# Nanobody mutants against a Eubacterium Spo0A homolog

The target was the stage 0 sporulation protein A homolog from Eubacterium, possibly a single domain of it.

Target sequence: MRLAFVDDDYGEIKKLTTMIDKELHGTVYSSCTKQLFSTGETFLSVWKPGMYDIVFLDIFMDQLTGVDVARQIRKTDASVKIIFCTTSNEFASESYCVDASFYLVKPFSQNMVHTMVQKLIKVDSRLSLFITLPNDRKLYLRDIIYGEYINHKIFIHTKSRNDISFRMSFGNFLELISPFSFLISCCKGIIVNLYEVINKENNCFILSDNSTIPISRRKIKEINNVYADFIFEKMKDKMLNDEAN

Starting nanobody (numbered sequentially along the chain): QVQLVESVGGLVQPGDSLRLSCAASGPTFNLYSMAWFRQVPGKEREFVSHIYIDGRTEYADSVEGRFTISRDSAKRTVYLQMNTLAPEDTAAYYCAAARGDWLDVDNPDIYDSWGQGTLVTVSS

Structure prediction before any mutation:
Amino acid sequence: MRLAFVDDDYGEIKKLTTMIDKELHGTVYSSCTKQLFSTGETFLSVWKPGMYDIVFLDIFMDQLTGVDVARQIRKTDASVKIIFCTTSNEFASESYCVDASFYLVKPFSQNMVHTMVQKLIKVDSRLSLFITLPNDRKLYLRDIIYGEYINHKIFIHTKSRNDISFRMSFGNFLELISPFSFLISCCKGIIVNLYEVINKENNCFILSDNSTIPISRRKIKEINNVYADFIFEKMKDKMLNDEAN
Amino acid sequence: QVQLVESVGGLVQPGDSLRLSCAASGPTFNLYSMAWFRQVPGKEREFVSHIYIDGRTEYADSVEGRFTISRDSAKRTVYLQMNTLAPEDTAAYYCAAARGDWLDVDNPDIYDSWGQGTLVTVSS
């Protein structure tokens, strides 16, 4: 799980991260990374869609506000969890325009952080998962748009535009991803991340990078059922997340 | 990414001082936080020290007060001043770089660039 913190108050953020580490201890998320940015401008200069799982934003910053940063994020990444941090009840009305997942009032309490962690992990835990590649590199599953097998190599097309390749048979790759129901093979030598599908038309998936992936004729009925089940579960999860706000 | 080259280490006596340097090449050095790790053969790499982009520093408990990390942006170099060396400080020393500032500075996974390592031997 990859966390970003956009706040110039280092002392408060260290307290928050200590509380987060306490909540994640003994879970599969206990080894999360935590990147710090002191301004909205420095964050946006390096940020790309799919780069983080959760972004913590201080609302009141000198140049760009946390709300301004969240607006930029939402232009290209609708799924990343945004957590606002604020000093008081002065949480401005404009902040509900950006579909924030949670807010935290400074000074932080362990009970408040507990509630936040329970809601976030329970709703969207699968997108923080990774697989270990043959060279011990971590491939985060939410970064995968699609993969293709070409000439004894797997090529992974990523949201972060850090596309990767490695030597593996397609059969071995299918076994590696088999625990994850949202990673499917819809035609020979191709896997698709269903979270990256924006439309299904003319027996093709249209992906978030505008790639078009055909569904093989033998698999059309199976893939239609798998996609319908995925859409139903995604809609159910969205309703639970919206009610928790 | 940056490429990192450590200075030649050395053989020293207990109580001696030694200064390591790590030269960085490639794109903008000032976008990287820097660290030192060390490794005794047959053991895992151990965090030694970290310097943030803004110059704030962190140390492992075992070296705090004896070692000092510093950086020189003009020379694109990070330094480790090692004072009051003991036989327990004998290890291969590695410099490492991470893009941006991180809160989990003792986690090797945040560092995307590593030096080749340099041996420091403190004789008994």

All structures and binding effects described here were computed, and none was measured.

## R56Y/D104E

The replacements fell at binder Arg56 in CDR2 and Asp104 in CDR3. Neither had assignable contacts, as the starting nanobody could not be placed reliably on the target.

The mutant underperformed in silico and was dropped. Its placement was equally uncertain, leaving no structural explanation.

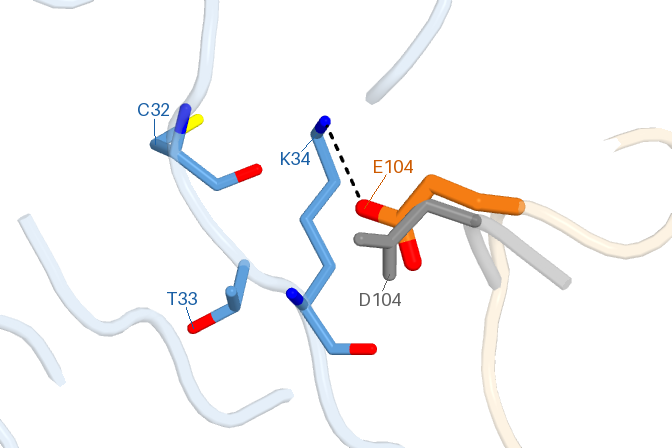
D104E near target Cys32, Thr33 and Lys34, with the old side chain gray, the new one orange and target residues blue. Here and below, any dashes link polar atoms that lie close in one sampled model; the text follows the consensus of the predictions, so the two can differ.

## D54A/R56W

Two charged CDR2 residues of the starting nanobody, Asp54 and Arg56, still without defined partners, became alanine and tryptophan.

Predicted binding was stronger, making this mutant the current lead. A definite binding mode emerged: Trp56 lay against target Asp8, Tyr10, Ile13, Leu36 and Ser38, while Ala54 grazed Ser38. The broad indole probably suited this partly hydrophobic patch, although the two replacements were not separated.

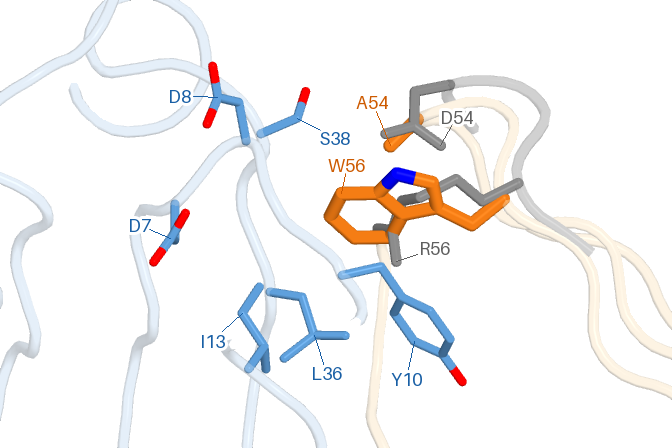
R56W and D54A near target Asp8, Tyr10, Ile13, Leu36 and Ser38, with the old binder superimposed on the new pose.

## D104F

Binder Asp104 formed a salt bridge with target Lys34 but also sat near the like-charged target Asp21. Here it became phenylalanine.

The mutant was expected to be a weaker binder and was set aside. It had no dependable placement. Losing the salt bridge plausibly cost more than relieving the repulsion gained.

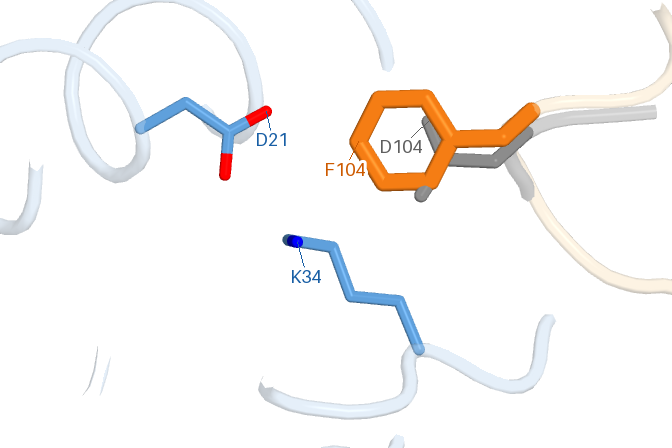
D104F beside target Asp21 and Lys34.

## D104E

The same aspartate, close to target Lys34 and Asp21, was lengthened by one methylene with its charge intact.

This replacement was predicted to improve binding and joined the current lead. Glu104 hydrogen-bonded to the backbone of Lys34, and the close approach to Asp21 disappeared. The extra reach probably positioned the carboxylate better. Its earlier showing alongside R56Y suggested that it depended on a suitable CDR2.

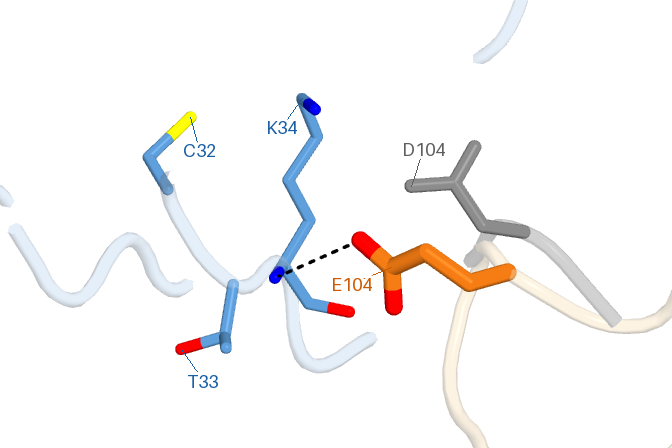
D104E beside target Cys32, Thr33 and Lys34.

## E58D

In CDR2, Glu58 rested against and hydrogen-bonded to target Tyr10, and made a salt bridge with target Lys14. It was shortened to aspartate.

The mutant outperformed the current lead in silico and took its place. Asp58 kept both Tyr10 interactions but gave up the salt bridge, while binder Tyr52 gained its own hydrogen bond to Tyr10. A better arrangement around that tyrosine apparently outweighed the lost ion pair.

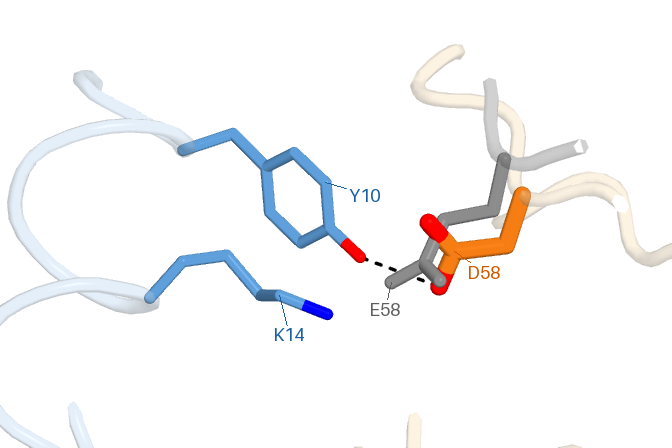
E58D beside target Tyr10 and Lys14.

## Y52L/W102Q

Both replacements removed aromatic rings. Binder Tyr52 hydrogen-bonded to target Tyr10 and contacted Tyr10 and Leu36, while Trp102 in CDR3 covered target Thr33 and Gln35.

Predicted binding was much weaker, so the current lead stayed. The mutant could not be positioned with confidence. Leucine lacks the hydroxyl and glutamine the broad flat face, and either loss could have been responsible.

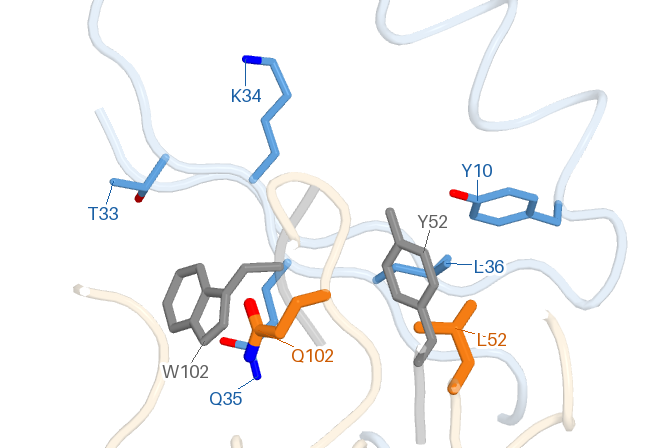
W102Q and Y52L near target Tyr10, Thr33, Lys34, Gln35 and Leu36.

## A54D/L103F

Ala54, in light contact with target Ser38, reverted to aspartate, and CDR3 Leu103 became phenylalanine. The leucine had nestled against target Thr17, Lys34 and Leu36, with a main-chain hydrogen bond to Lys34.

The pair was predicted to impair binding severely and was discarded. No clear binding mode remained. The ring may have been too bulky, or the restored charge unwelcome near Ser38.

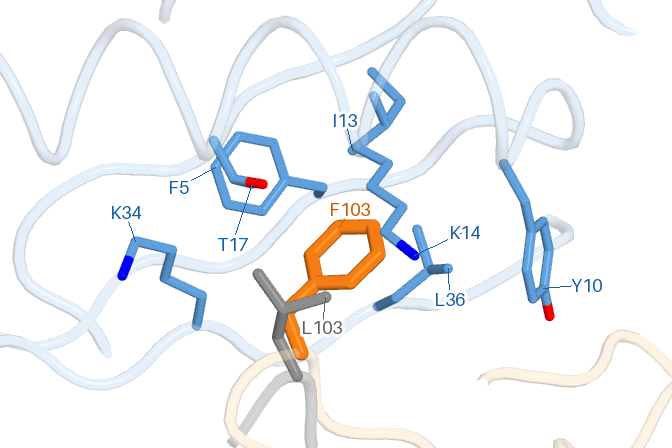
L103F among target Phe5, Tyr10, Ile13, Lys14, Thr17, Lys34 and Leu36.

## D101Y/E104D

CDR3 Asp101 touched target Leu36 and shared a backbone hydrogen bond with it. In the current lead, Glu104 lay against target Thr33 and Lys34, engaging the lysine through both a salt bridge and a hydrogen bond to its backbone. They became tyrosine and aspartate, respectively.

This mutant was expected to be a far weaker binder and was not kept. Its position on the target was unresolved. Shortening residue 104 undid an earlier gain, and a bulky Tyr101 may also have disturbed the loop's pairing with the target strand.

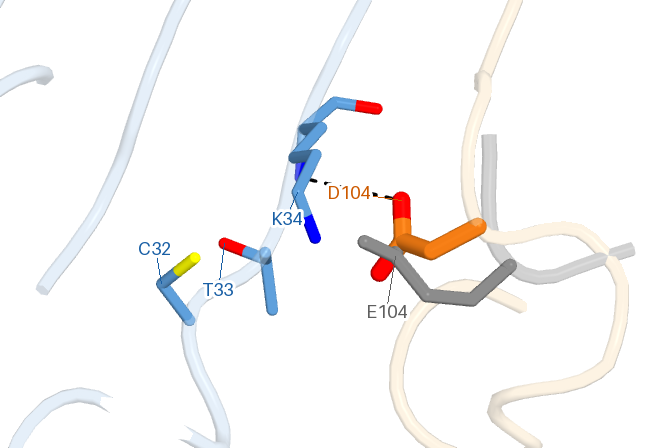
E104D beside target Cys32, Thr33 and Lys34.

## L103I/E104Y

Binder Leu103, against target Thr17, Lys34 and Leu36, became isoleucine. Its neighbor Glu104, the partner of target Thr33 and Lys34, became tyrosine.

The mutant underperformed in silico, leaving the current lead unchanged. Ile103 kept the backbone bond and its contacts with Lys34 and Leu36, but lost Thr17. Tyr104 hydrogen-bonded to target Asp21 instead of Lys34, and binder Trp102 slipped off Thr33. The new bond seemingly did not repay the looser hold on the strand.

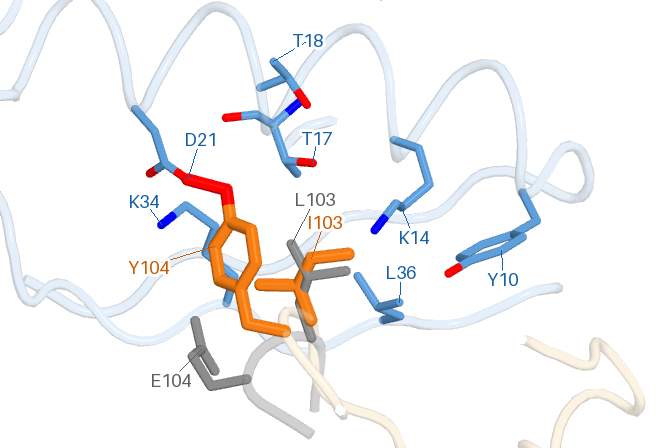
L103I and E104Y near target Lys14, Thr17, Asp21, Lys34 and Leu36.

## W102Y/E104D

Two CDR3 side chains were made smaller: Trp102, which spanned target Thr33 and Gln35, and Glu104, which held Thr33 and Lys34.

These replacements were predicted to impair binding and were not retained. Tyr102 reached only Gln35, and Asp104 made no persistent contact. Both probably fell short of the surface their predecessors had covered.

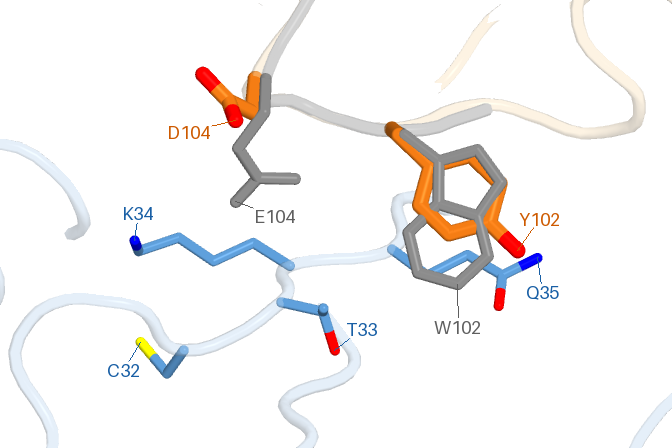
W102Y and E104D beside target Cys32, Thr33, Lys34 and Gln35.

## G100S/L103E

CDR3 Gly100, which only brushed target Gln35, became serine. Leu103, in contact with target Thr17, Lys34 and Leu36, became glutamate.

Predicted binding was far weaker, and the mutant was dropped. Yet Ser100 hydrogen-bonded to Gln35, and Glu103 kept the leucine's contacts while adding salt bridges to target Lys14 and Lys34 and a hydrogen bond to Thr17. These gains did not explain the result. Glu103 also approached target Asp21, so repulsion and the cost of stripping water from a charge may have dominated.

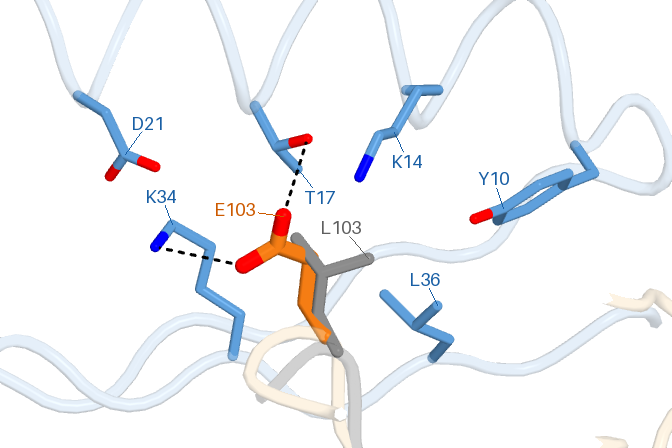
L103E among target Tyr10, Lys14, Thr17, Asp21, Lys34 and Leu36.

## G100L/L103A

At the same binder positions, Gly100 beside target Gln35 grew to leucine, while Leu103 against Thr17, Lys34 and Leu36 shrank to alanine.

The mutant was expected to be a stronger binder and became the current lead. Leu100 settled onto target Gln35, Phe37 and Val46. Ala103 lost Thr17 and Leu36 but preserved its contact and backbone bond with Lys34. The new hydrophobic contact was a plausible source of the gain, though neither replacement was tested alone.

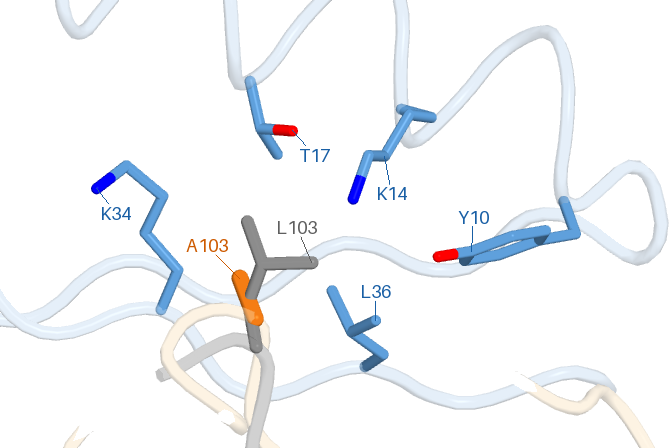
L103A near target Tyr10, Lys14, Thr17, Lys34 and Leu36.

## W56R/D58E

Two CDR2 positions returned to their starting residues. Trp56 had covered target Tyr10, Ile13, Leu36 and Ser38, and Asp58 had hydrogen-bonded to Tyr10.

The mutant greatly underperformed in silico and was discarded. The nanobody sat differently, with neither Arg56 nor Glu58 in lasting contact with the target. This was consistent with the two earlier residues anchoring CDR2 around Tyr10.

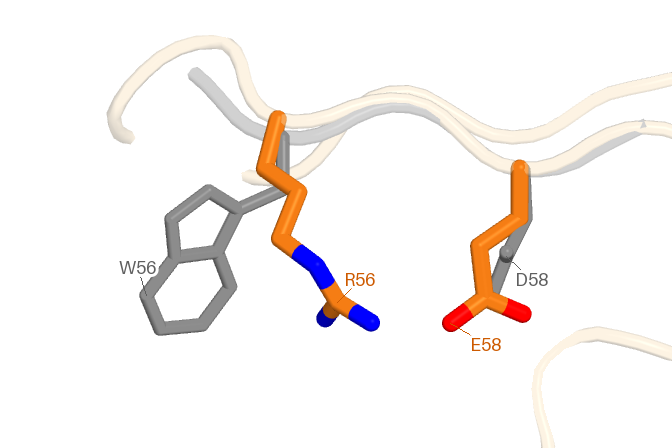
W56R and D58E with the old binder superimposed on the new pose and no target residue near enough to draw.

## D58E/E104G

Binder Asp58, hydrogen-bonded to target Tyr10, was lengthened to glutamate. Glu104, which engaged both the charge and the backbone of target Lys34, became glycine.

Predicted binding was much weaker, and the current lead was retained. Glu58 leaned on target Lys14 and formed a salt bridge with it, while Gly104 held no stable contact. Binder Tyr52 lost its hydrogen bond to Tyr10, and Trp56 lost Leu36. Both loops had probably loosened, with the Lys14 pairing again a poor substitute.

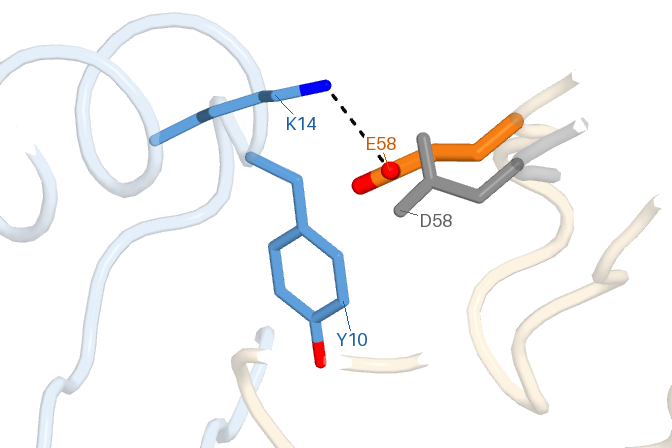
D58E beside target Tyr10 and Lys14.

## The resulting design and the target's preferences

The best design overall carried D54A/R56W/E58D/G100L/L103A/D104E. It was expected to be a far stronger binder than the starting nanobody, and its interface was modelled with confidence.

Final sequence: QVQLVESVGGLVQPGDSLRLSCAASGPTFNLYSMAWFRQVPGKEREFVSHIYIAGWTDYADSVEGRFTISRDSAKRTVYLQMNTLAPEDTAAYYCAAARLDWAEVDNPDIYDSWGQGTLVTVSS

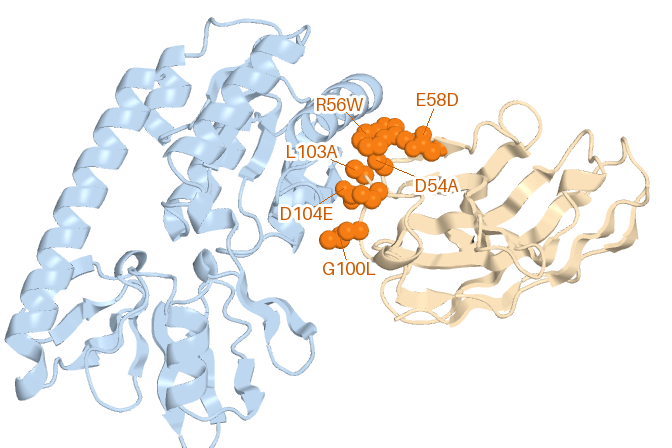
The final complex, with the target pale blue, the binder pale orange and side chains differing from the start as orange spheres.

In CDR2, the predictions favored a large aromatic, Trp56, over target Tyr10, Ile13, Leu36 and Ser38, with a small neutral residue at binder position 54. Binder Tyr52 and the short acid Asp58 supplied hydrogen bonds to target Tyr10.

In CDR3, they favored backbone pairing from Asp101 and Ala103 to target Leu36 and Lys34. Around it sat hydrophobic Leu100 on target Phe37 and Val46, broad Trp102 across Thr33 and Gln35, and Glu104, an acid long enough to engage both the charge and the backbone of Lys34.

The predictions disfavored lengthening residue 58 toward target Lys14, and shortening or neutralizing residue 104. Mutants with a ring or an acid at 103, or smaller residues at 52 or 102, also fared worse, though always alongside a second replacement. Extra salt bridges alone did not bring stronger predicted binding.